A minibinder against a Eubacteriales methyltransferase domain

The starting design is a 74-residue minibinder that lies along an exposed strand edge of its target, a methyltransferase type 11 domain-containing protein from Eubacteriales.

Target: MLSDADASFDSVISNGSLHEWEKPLCAFEEIHRVLRPGGRYCITDLRRDIYPVIKKLMYYTTQPKAMRAGMITSLMAAYTVCEITELLRNSALCGAAVTCDLFGLCISGKKE

Starting design: MEKKKAIPLSKKGSEISEEQIKIYAKLLKKVLPNVEEPEIILKKALKKKVKSKNPFIIAVDENGKPEVVNFRLN

Modelled complex:
Amino acid sequence: MLSDADASFDSVISNGSLHEWEKPLCAFEEIHRVLRPGGRYCITDLRRDIYPVIKKLMYYTTQPKAMRAGMITSLMAAYTVCEITELLRNSALCGAAVTCDLFGLCISGKKE
Amino acid sequence: MEKKKAIPLSKKGSEISEEQIKIYAKLLKKVLPNVEEPEIILKKALKKKVKSKNPFIIAVDENGKPEVVNFRLN
Repeated sequence: MLSDADASFDSVISNGSLHEWEKPLCAFEEIHRVLRPGGRYCITDLRRDIYPVIKKLMYYTTQPKAMRAGMITSLMAAYTVCEITELLRNSALCGAAVTCDLFGLCISGKKE
Repeated sequence: MEKKKAIPLSKKGSEISEEQIKIYAKLLKKVLPNVEEPEIILKKALKKKVKSKNPFIIAVDENGKPEVVNFRLN
């Protein structure tokens, strides 16, 4: 919790948890609040809109096999690139860039 | 189709894997290119702060010191 940390940080990073954020707009506000002007952020996670062959590859490389159900749950909870782009448009991080690769997405930017 | 709500399979996070520390170190290098020994400082910070399995964010101050943030809001 960063209740006392206005403009206290030069950067913010996160990996693999965005799909679990219960109130992402509030989290984006907190990220914006705690960054100094010129501070940078990079938030990465799975994306739900991956190609079927990539999804299959991820499934069969997940070990132990018991973890595969959890990986499916996380993938189904993940944003698509379009969804997160729309969500950011109405958020404290509305200037963020959204990029993606075969497996995931990245929200990145700089506080003005 | 609408996004499904996340259902964590782990009741709490155990230690963050070496693989995840390397991922975070790469992210840290992107936002703070001058950081030295990012894996070492992240390993120390993440071990201390990985009690919560809820979403967390790593914020880094002007001295390059990382802090794990839990932003579970009311």

The binder's first strand pairs with the target's backbone, I58 with target I13 and V60 with target D10 and S11. Its first helix lays Y24, L27 and V31 across the same region, while its N-terminal loop reaches toward target A77. All structures and binding outcomes here come from computation, and none has been measured. Each candidate changes the binder and is compared with the parent, the best design up to that point.

The first candidate is F71L, in a loop near the binder's C-terminus, where phenylalanine rests on target A27. The change is predicted to strengthen binding, and it is kept. Leucine holds on to target A27 and also reaches W21, probably because a smaller, branched side chain fits between them more readily than a flat ring.

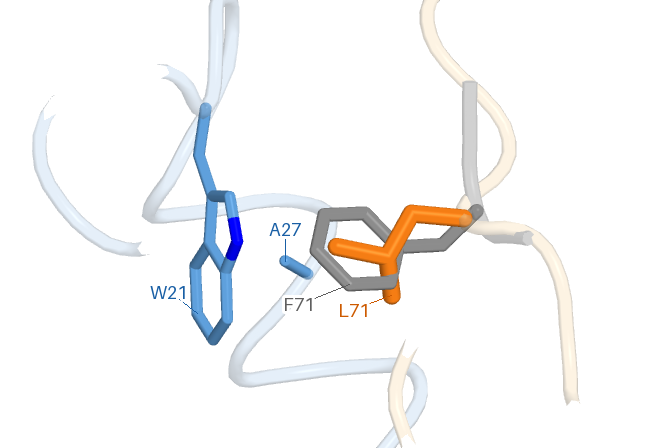
F71L is shown beside target W21 and A27, with the old side chain in gray, the new one in orange and target residues in blue. These views use one predicted model apiece and draw its polar contacts as dashes; the text goes by what most predictions agree on, which may be fewer bonds.

L27Y changes a helix residue that lies against target I13 and N15. Affinity is expected to fall sharply. Tyrosine touches target N15, C42 and T44 but leaves I13, and the binder shifts, which suggests that the ring is too bulky for this site.

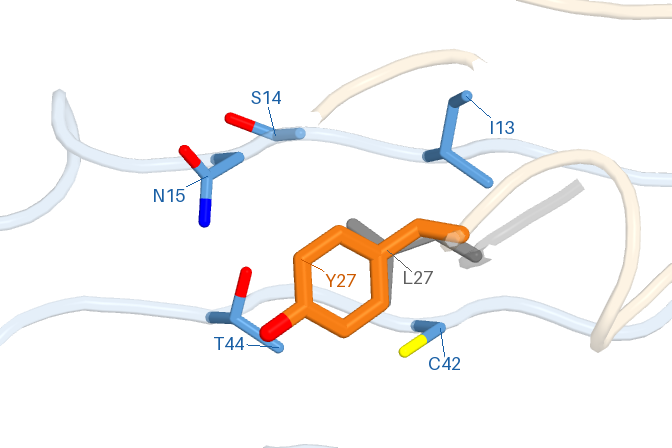
L27Y is shown with target I13, S14, N15, C42 and T44.

K3F replaces an N-terminal lysine that has no lasting target contact in the parent. Predicted binding is about the same, so the parent stays. In an altered pose, phenylalanine meets target T44, D101 and C106, but these contacts bring no evident net gain.

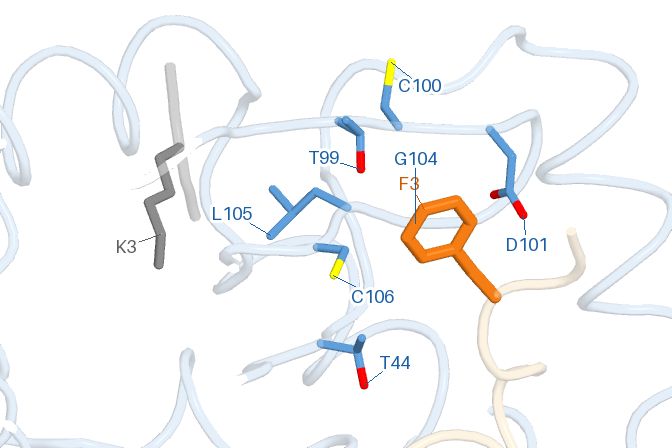
K3F is shown near target T44, D101 and C106, with the old binder laid onto the new pose.

In L28I/A59M, the helix leucine only grazes target S11 and I13, while the strand alanine sits on target F9. The pair is predicted to weaken binding greatly, and no reliable complex emerges. A β-branched residue may strain the helix, or methionine may fit poorly against the target; the two effects cannot be separated.

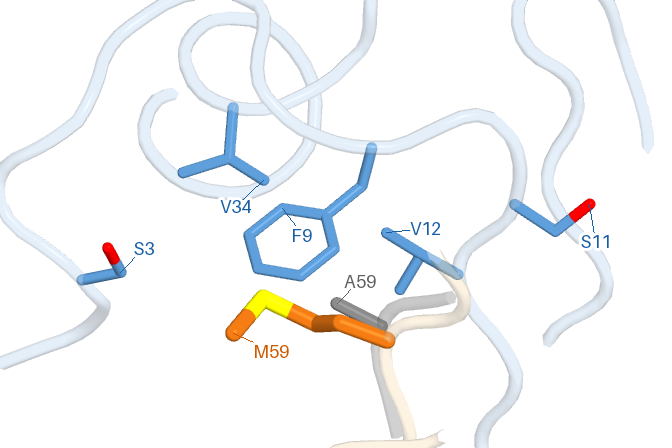
A59M is shown with target F9, S11, V12 and V34.

I7F alters another N-terminal residue that makes no consistent contact in the parent. Expected affinity hardly moves, and the change is not kept. The ring finds target M67, G70 and M71, a nonpolar patch that seems to offer little to this loosely placed loop.

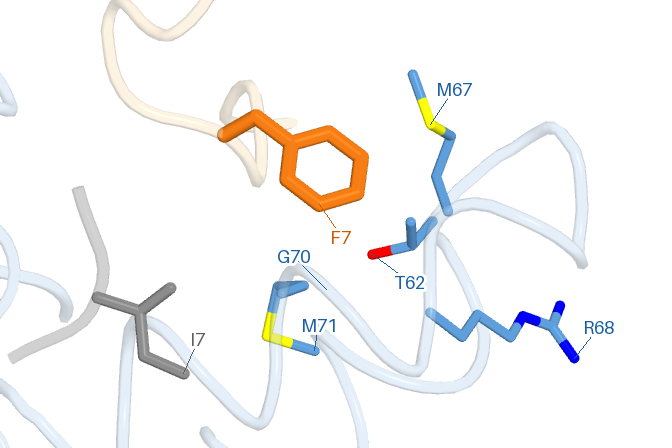
I7F is shown near target M67, G70 and M71, with the old binder laid onto the new pose.

L9N/I58S combines a loop position that brushes target E20 with the strand position that both hydrogen-bonds to the backbone of target I13 and packs against it. A large loss of affinity is expected, with no dependable pose. Serine offers little nonpolar surface to target I13, a plausible cause, although L9N may contribute.

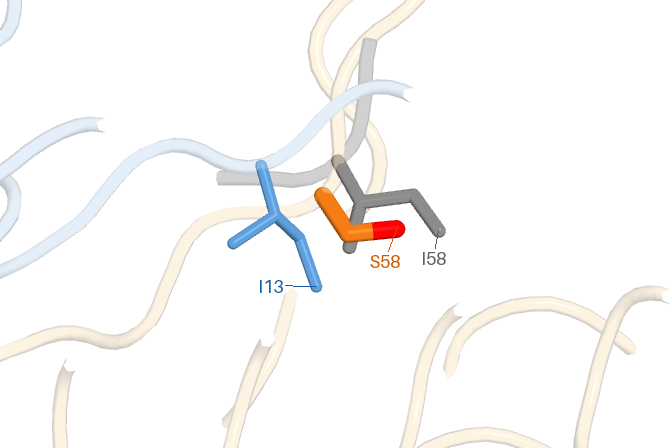
I58S is shown with target I13.

I58T changes that same partner of target I13 on its own. This too is predicted to weaken binding severely, and the binder's placement becomes uncertain. Threonine keeps the β-branching that suits a strand but is smaller and polar, so isoleucine's hydrophobic bulk appears to matter.

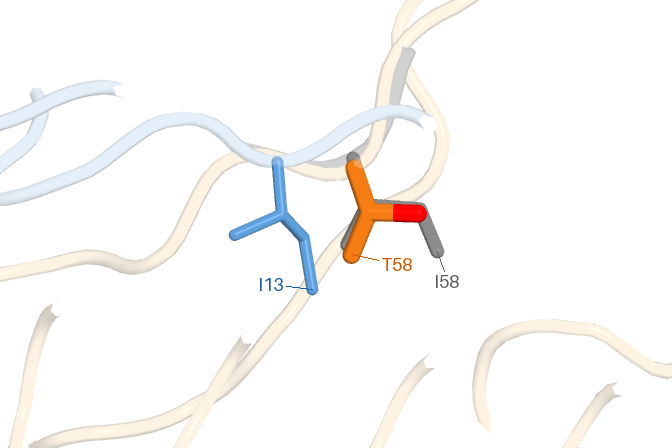
I58T is shown with target I13.

K4R/A59E changes a loop lysine in light contact with target A77 and the strand alanine on target F9. Together they are expected to reduce affinity. Arginine hydrogen-bonds to the backbone of target H19 and A77, and glutamate still touches target F9. However, the binder moves, V60 loses its backbone pairing with target D10 and S11, and I57 leaves target W21. A charge beside the nonpolar target F9 may unsettle the strand more than the new loop contacts can repay.

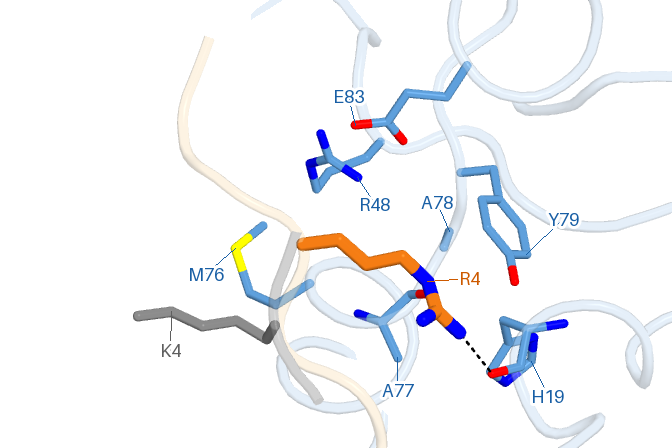
K4R is shown with target H19, A77, Y79 and their neighbors.

In L27Q/A59L/E62K, the old leucine contacts target I13 and N15, the alanine target F9, and the glutamate, faintly, target D10. The combination is expected to enhance affinity and becomes the parent. The pose adjusts, and Q27 hydrogen-bonds to target T44 and to the backbone of S14 and C42 while still lying against I13. L59 covers target F9, V12 and V34, and K62 makes a backbone hydrogen bond to target D10. An amide that satisfies polar groups, fuller hydrophobic packing and removal of an acid near an aspartate could each help, but none is tested alone.

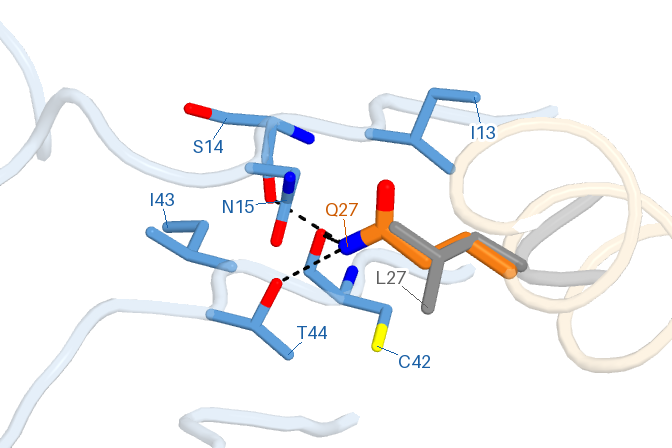
L27Q is shown with target I13, S14, C42, T44 and their neighbors.

L59E/K62R/L73F changes the leucine on target F9, V12 and V34, the lysine bonded to target D10, and a terminal leucine touching target M1, K23, C26 and A27. Binding is predicted to be far weaker, with no trustworthy pose. Placing glutamate in a hydrophobic patch is a likely cause, in keeping with K4R/A59E, though the other changes may share responsibility.

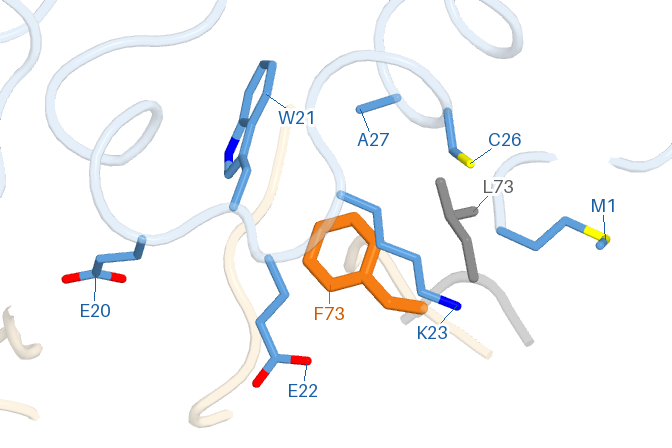
L73F is shown with target M1, K23, C26, A27 and their neighbors.

I7F is tried on the current parent, where isoleucine again has no settled partner. It leaves predicted affinity essentially unchanged and is set aside. The ring now touches target L46 and M71, and this drift between partners suggests that it has no well-defined site.

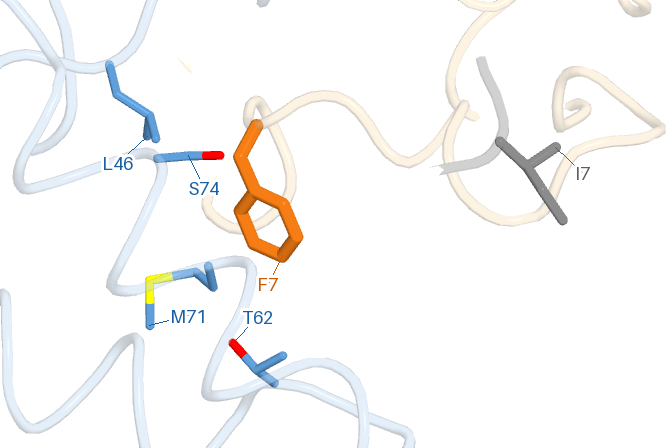
I7F is shown near target L46 and M71, with the old binder laid onto the new pose.

V31M/K62N changes the helix valine nestled among target S11, I13, R40, Y41 and C42, along with the lysine bonded to target D10. The pair is expected to reduce affinity substantially. Both new residues keep those contacts, but the binder shifts, Q27 loses its bond to target C42 and I57 leaves target V12. The longer methionine may push the helix out of position, though K62N also removes a charge.

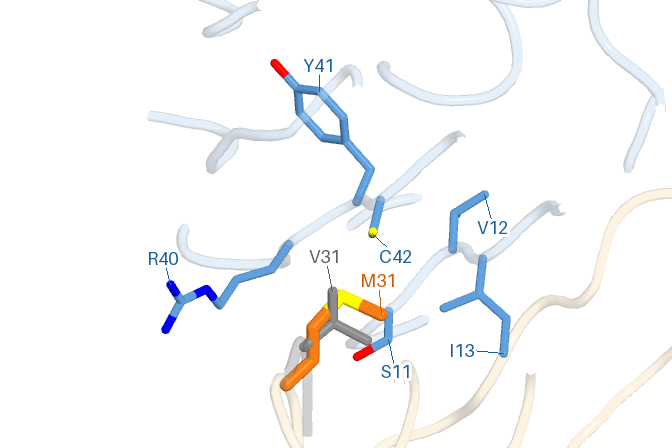
V31M is shown with target S11, I13, R40, Y41 and C42.

Q27M/D61E/E67D replaces the glutamine bonded to target S14, C42 and T44, an aspartate skimming target S8, F9 and D10, and a glutamate lying on target F9 near the like-charged D4. Much weaker binding is predicted. In a shifted pose, E61 touches target F9 and D67 has no stable contact. Methionine fills the glutamine's site but cannot reproduce its hydrogen bonds, which probably accounts for part of the loss.

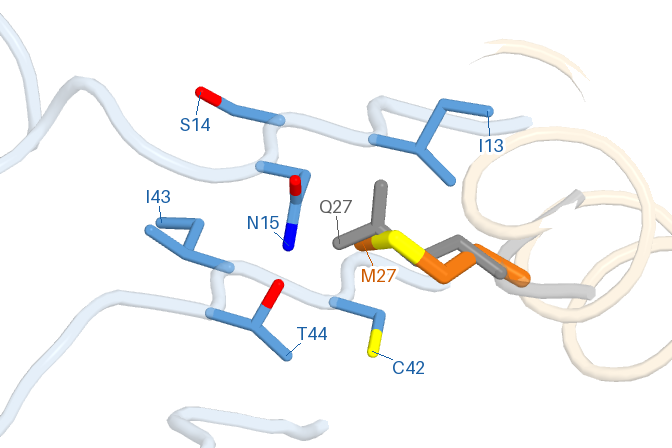
Q27M is shown with target I13, S14, N15, C42 and T44.

V31S/L71F changes the valine that spans target S11, I13 and R40 through C42, and the leucine on target W21. This candidate is predicted to weaken binding. Serine hydrogen-bonds to target S11 and touches R40 but gives up the remaining packing, and Q27 loses its bond to target T44. Phenylalanine contacts target L2, W21, A27 and I31, yet it was already the less favored residue at this position, so either change could be costly.

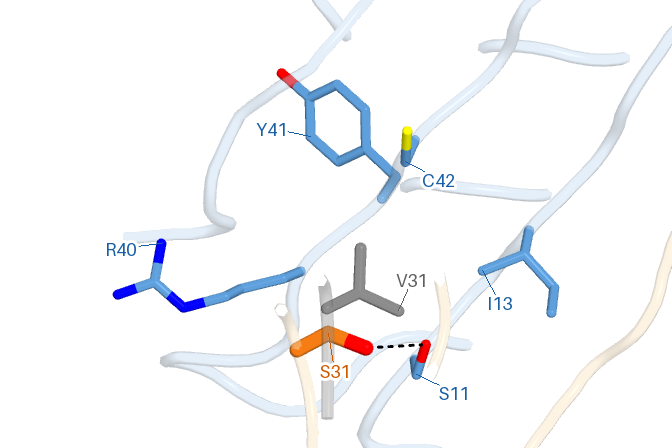
V31S is shown with target S11, I13, R40, Y41 and C42.

I58Y puts an aromatic residue at the strand position paired with target I13. The expected drop in affinity is large. Tyrosine still touches target I13, but the backbone pairing there is lost and the binder moves, despite new N-terminal contacts with target M76, A77 and Y79. Taken with I58T, this suggests that the site needs both the size and the nonpolar character of isoleucine.

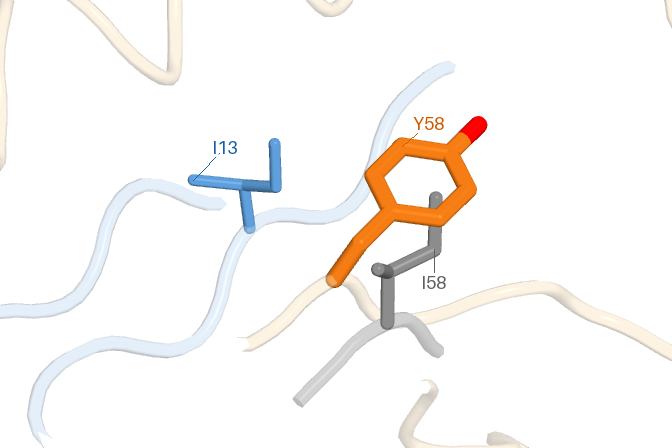
I58Y is shown with target I13.

E67Y replaces the second-strand glutamate that lies on target F9 and close to target D4. Binding is predicted to stay much as it was, and the parent is retained. Tyrosine keeps the contact with target F9 and removes the like-charge pairing. As the pose shifts, though, K62 loses its bond to target D10 and L73 leaves target M1 and C26, perhaps cancelling any benefit.

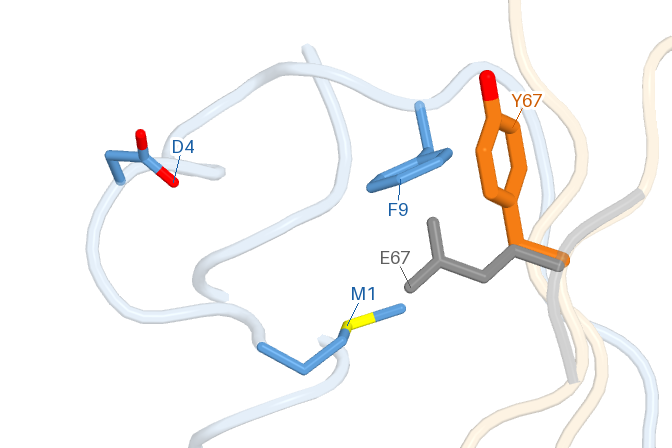
E67Y is shown with target M1, D4 and F9.

L71Y changes the loop leucine resting on target W21. It is expected to reduce affinity. Tyrosine contacts target M1 and A27 instead, while I57 loses target V12 and L73 loses target A27. As with phenylalanine, a ring here seems to fit less well than leucine.

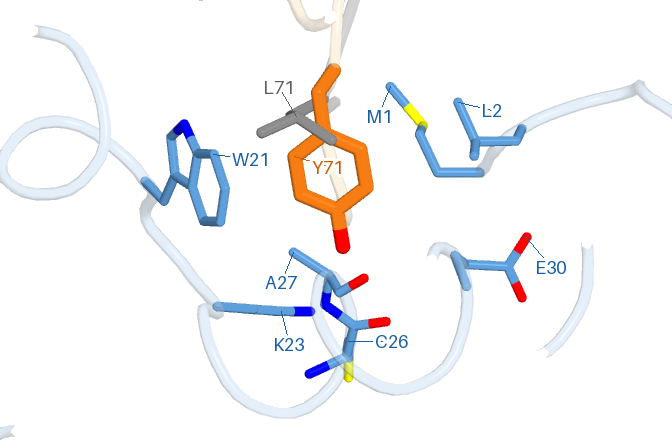
L71Y is shown with target M1, W21, A27 and their neighbors.

L32Q/I57L changes a loop leucine at the fringe of target D10 and S11 and a strand isoleucine set against target V12, W21 and I31. The pair is predicted to strengthen binding and is carried forward. Glutamine settles against target D10 and S11 and hydrogen-bonds to the serine, while L57 keeps the isoleucine's partners. With the shift in pose, L71 regains target A27. An amide plausibly suits this polar edge, but better packing by L57 could also explain the gain.

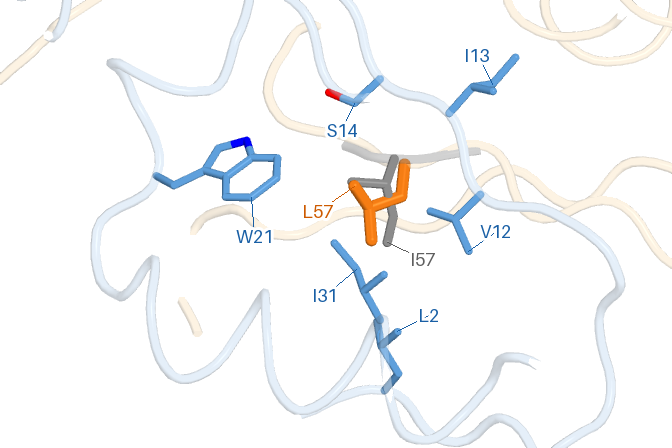
I57L is shown with target V12, W21, I31 and their neighbors.

M1I/K3L/I58E changes two N-terminal residues without regular target contacts and the isoleucine paired with target I13. Affinity is expected to fall steeply, and no credible pose is found. A charge against target I13 is the likeliest cause, given the other results at position 58, although it is not isolated here.

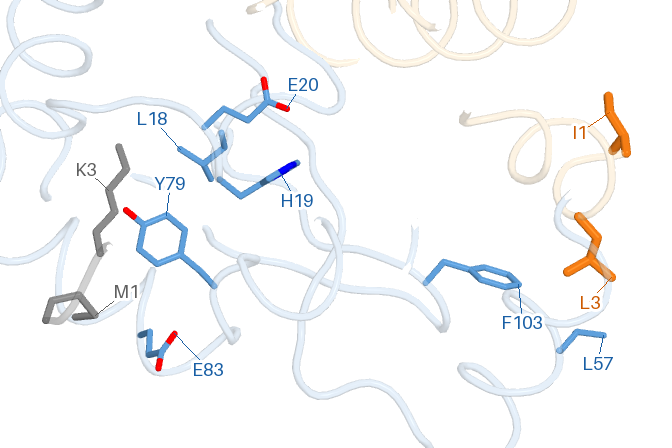
M1I and K3L are shown near target H19, E20 and Y79, with the variant laid onto the earlier design's pose.

The best design is the L32Q/I57L candidate, which carries L27Q/L32Q/I57L/A59L/E62K/F71L relative to the start. It is predicted to bind much more strongly than the starting design, and its interface is modelled with confidence.

Final design: MEKKKAIPLSKKGSEISEEQIKIYAKQLKKVQPNVEEPEIILKKALKKKVKSKNPFLILVDKNGKPEVVNLRLN

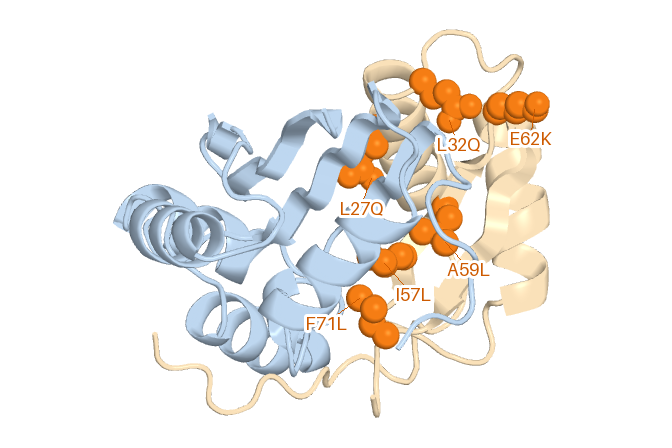
The whole final complex is shown with the target in pale blue, the binder in pale orange and the side chains that differ from the start as orange spheres.

For this target, the predictions favor a binder strand that pairs with the backbone of target D10, S11 and I13 and carries aliphatic side chains: isoleucine at binder position 58 against target I13, leucine at 57 against target V12, W21 and I31, and leucine at 59 against target F9 and V12. On the binder's helix, they favor glutamine at 27 to bond with target S14, C42 and T44, and a compact valine at 31, with Y24 retained against target I13 through N15. Glutamine at 32 and lysine at 62 suit the polar edge around target D10 and S11, and leucine at 71 fits between target W21 and A27. The support for I58 and L71 comes from single changes, whereas most other preferences rest on combinations. The predictions argue against tyrosine at binder positions 27, 58 and 71, small polar residues at 58, and acids at 58 or 59, and they show no clear reward for adding aromatic residues to the N-terminal loop.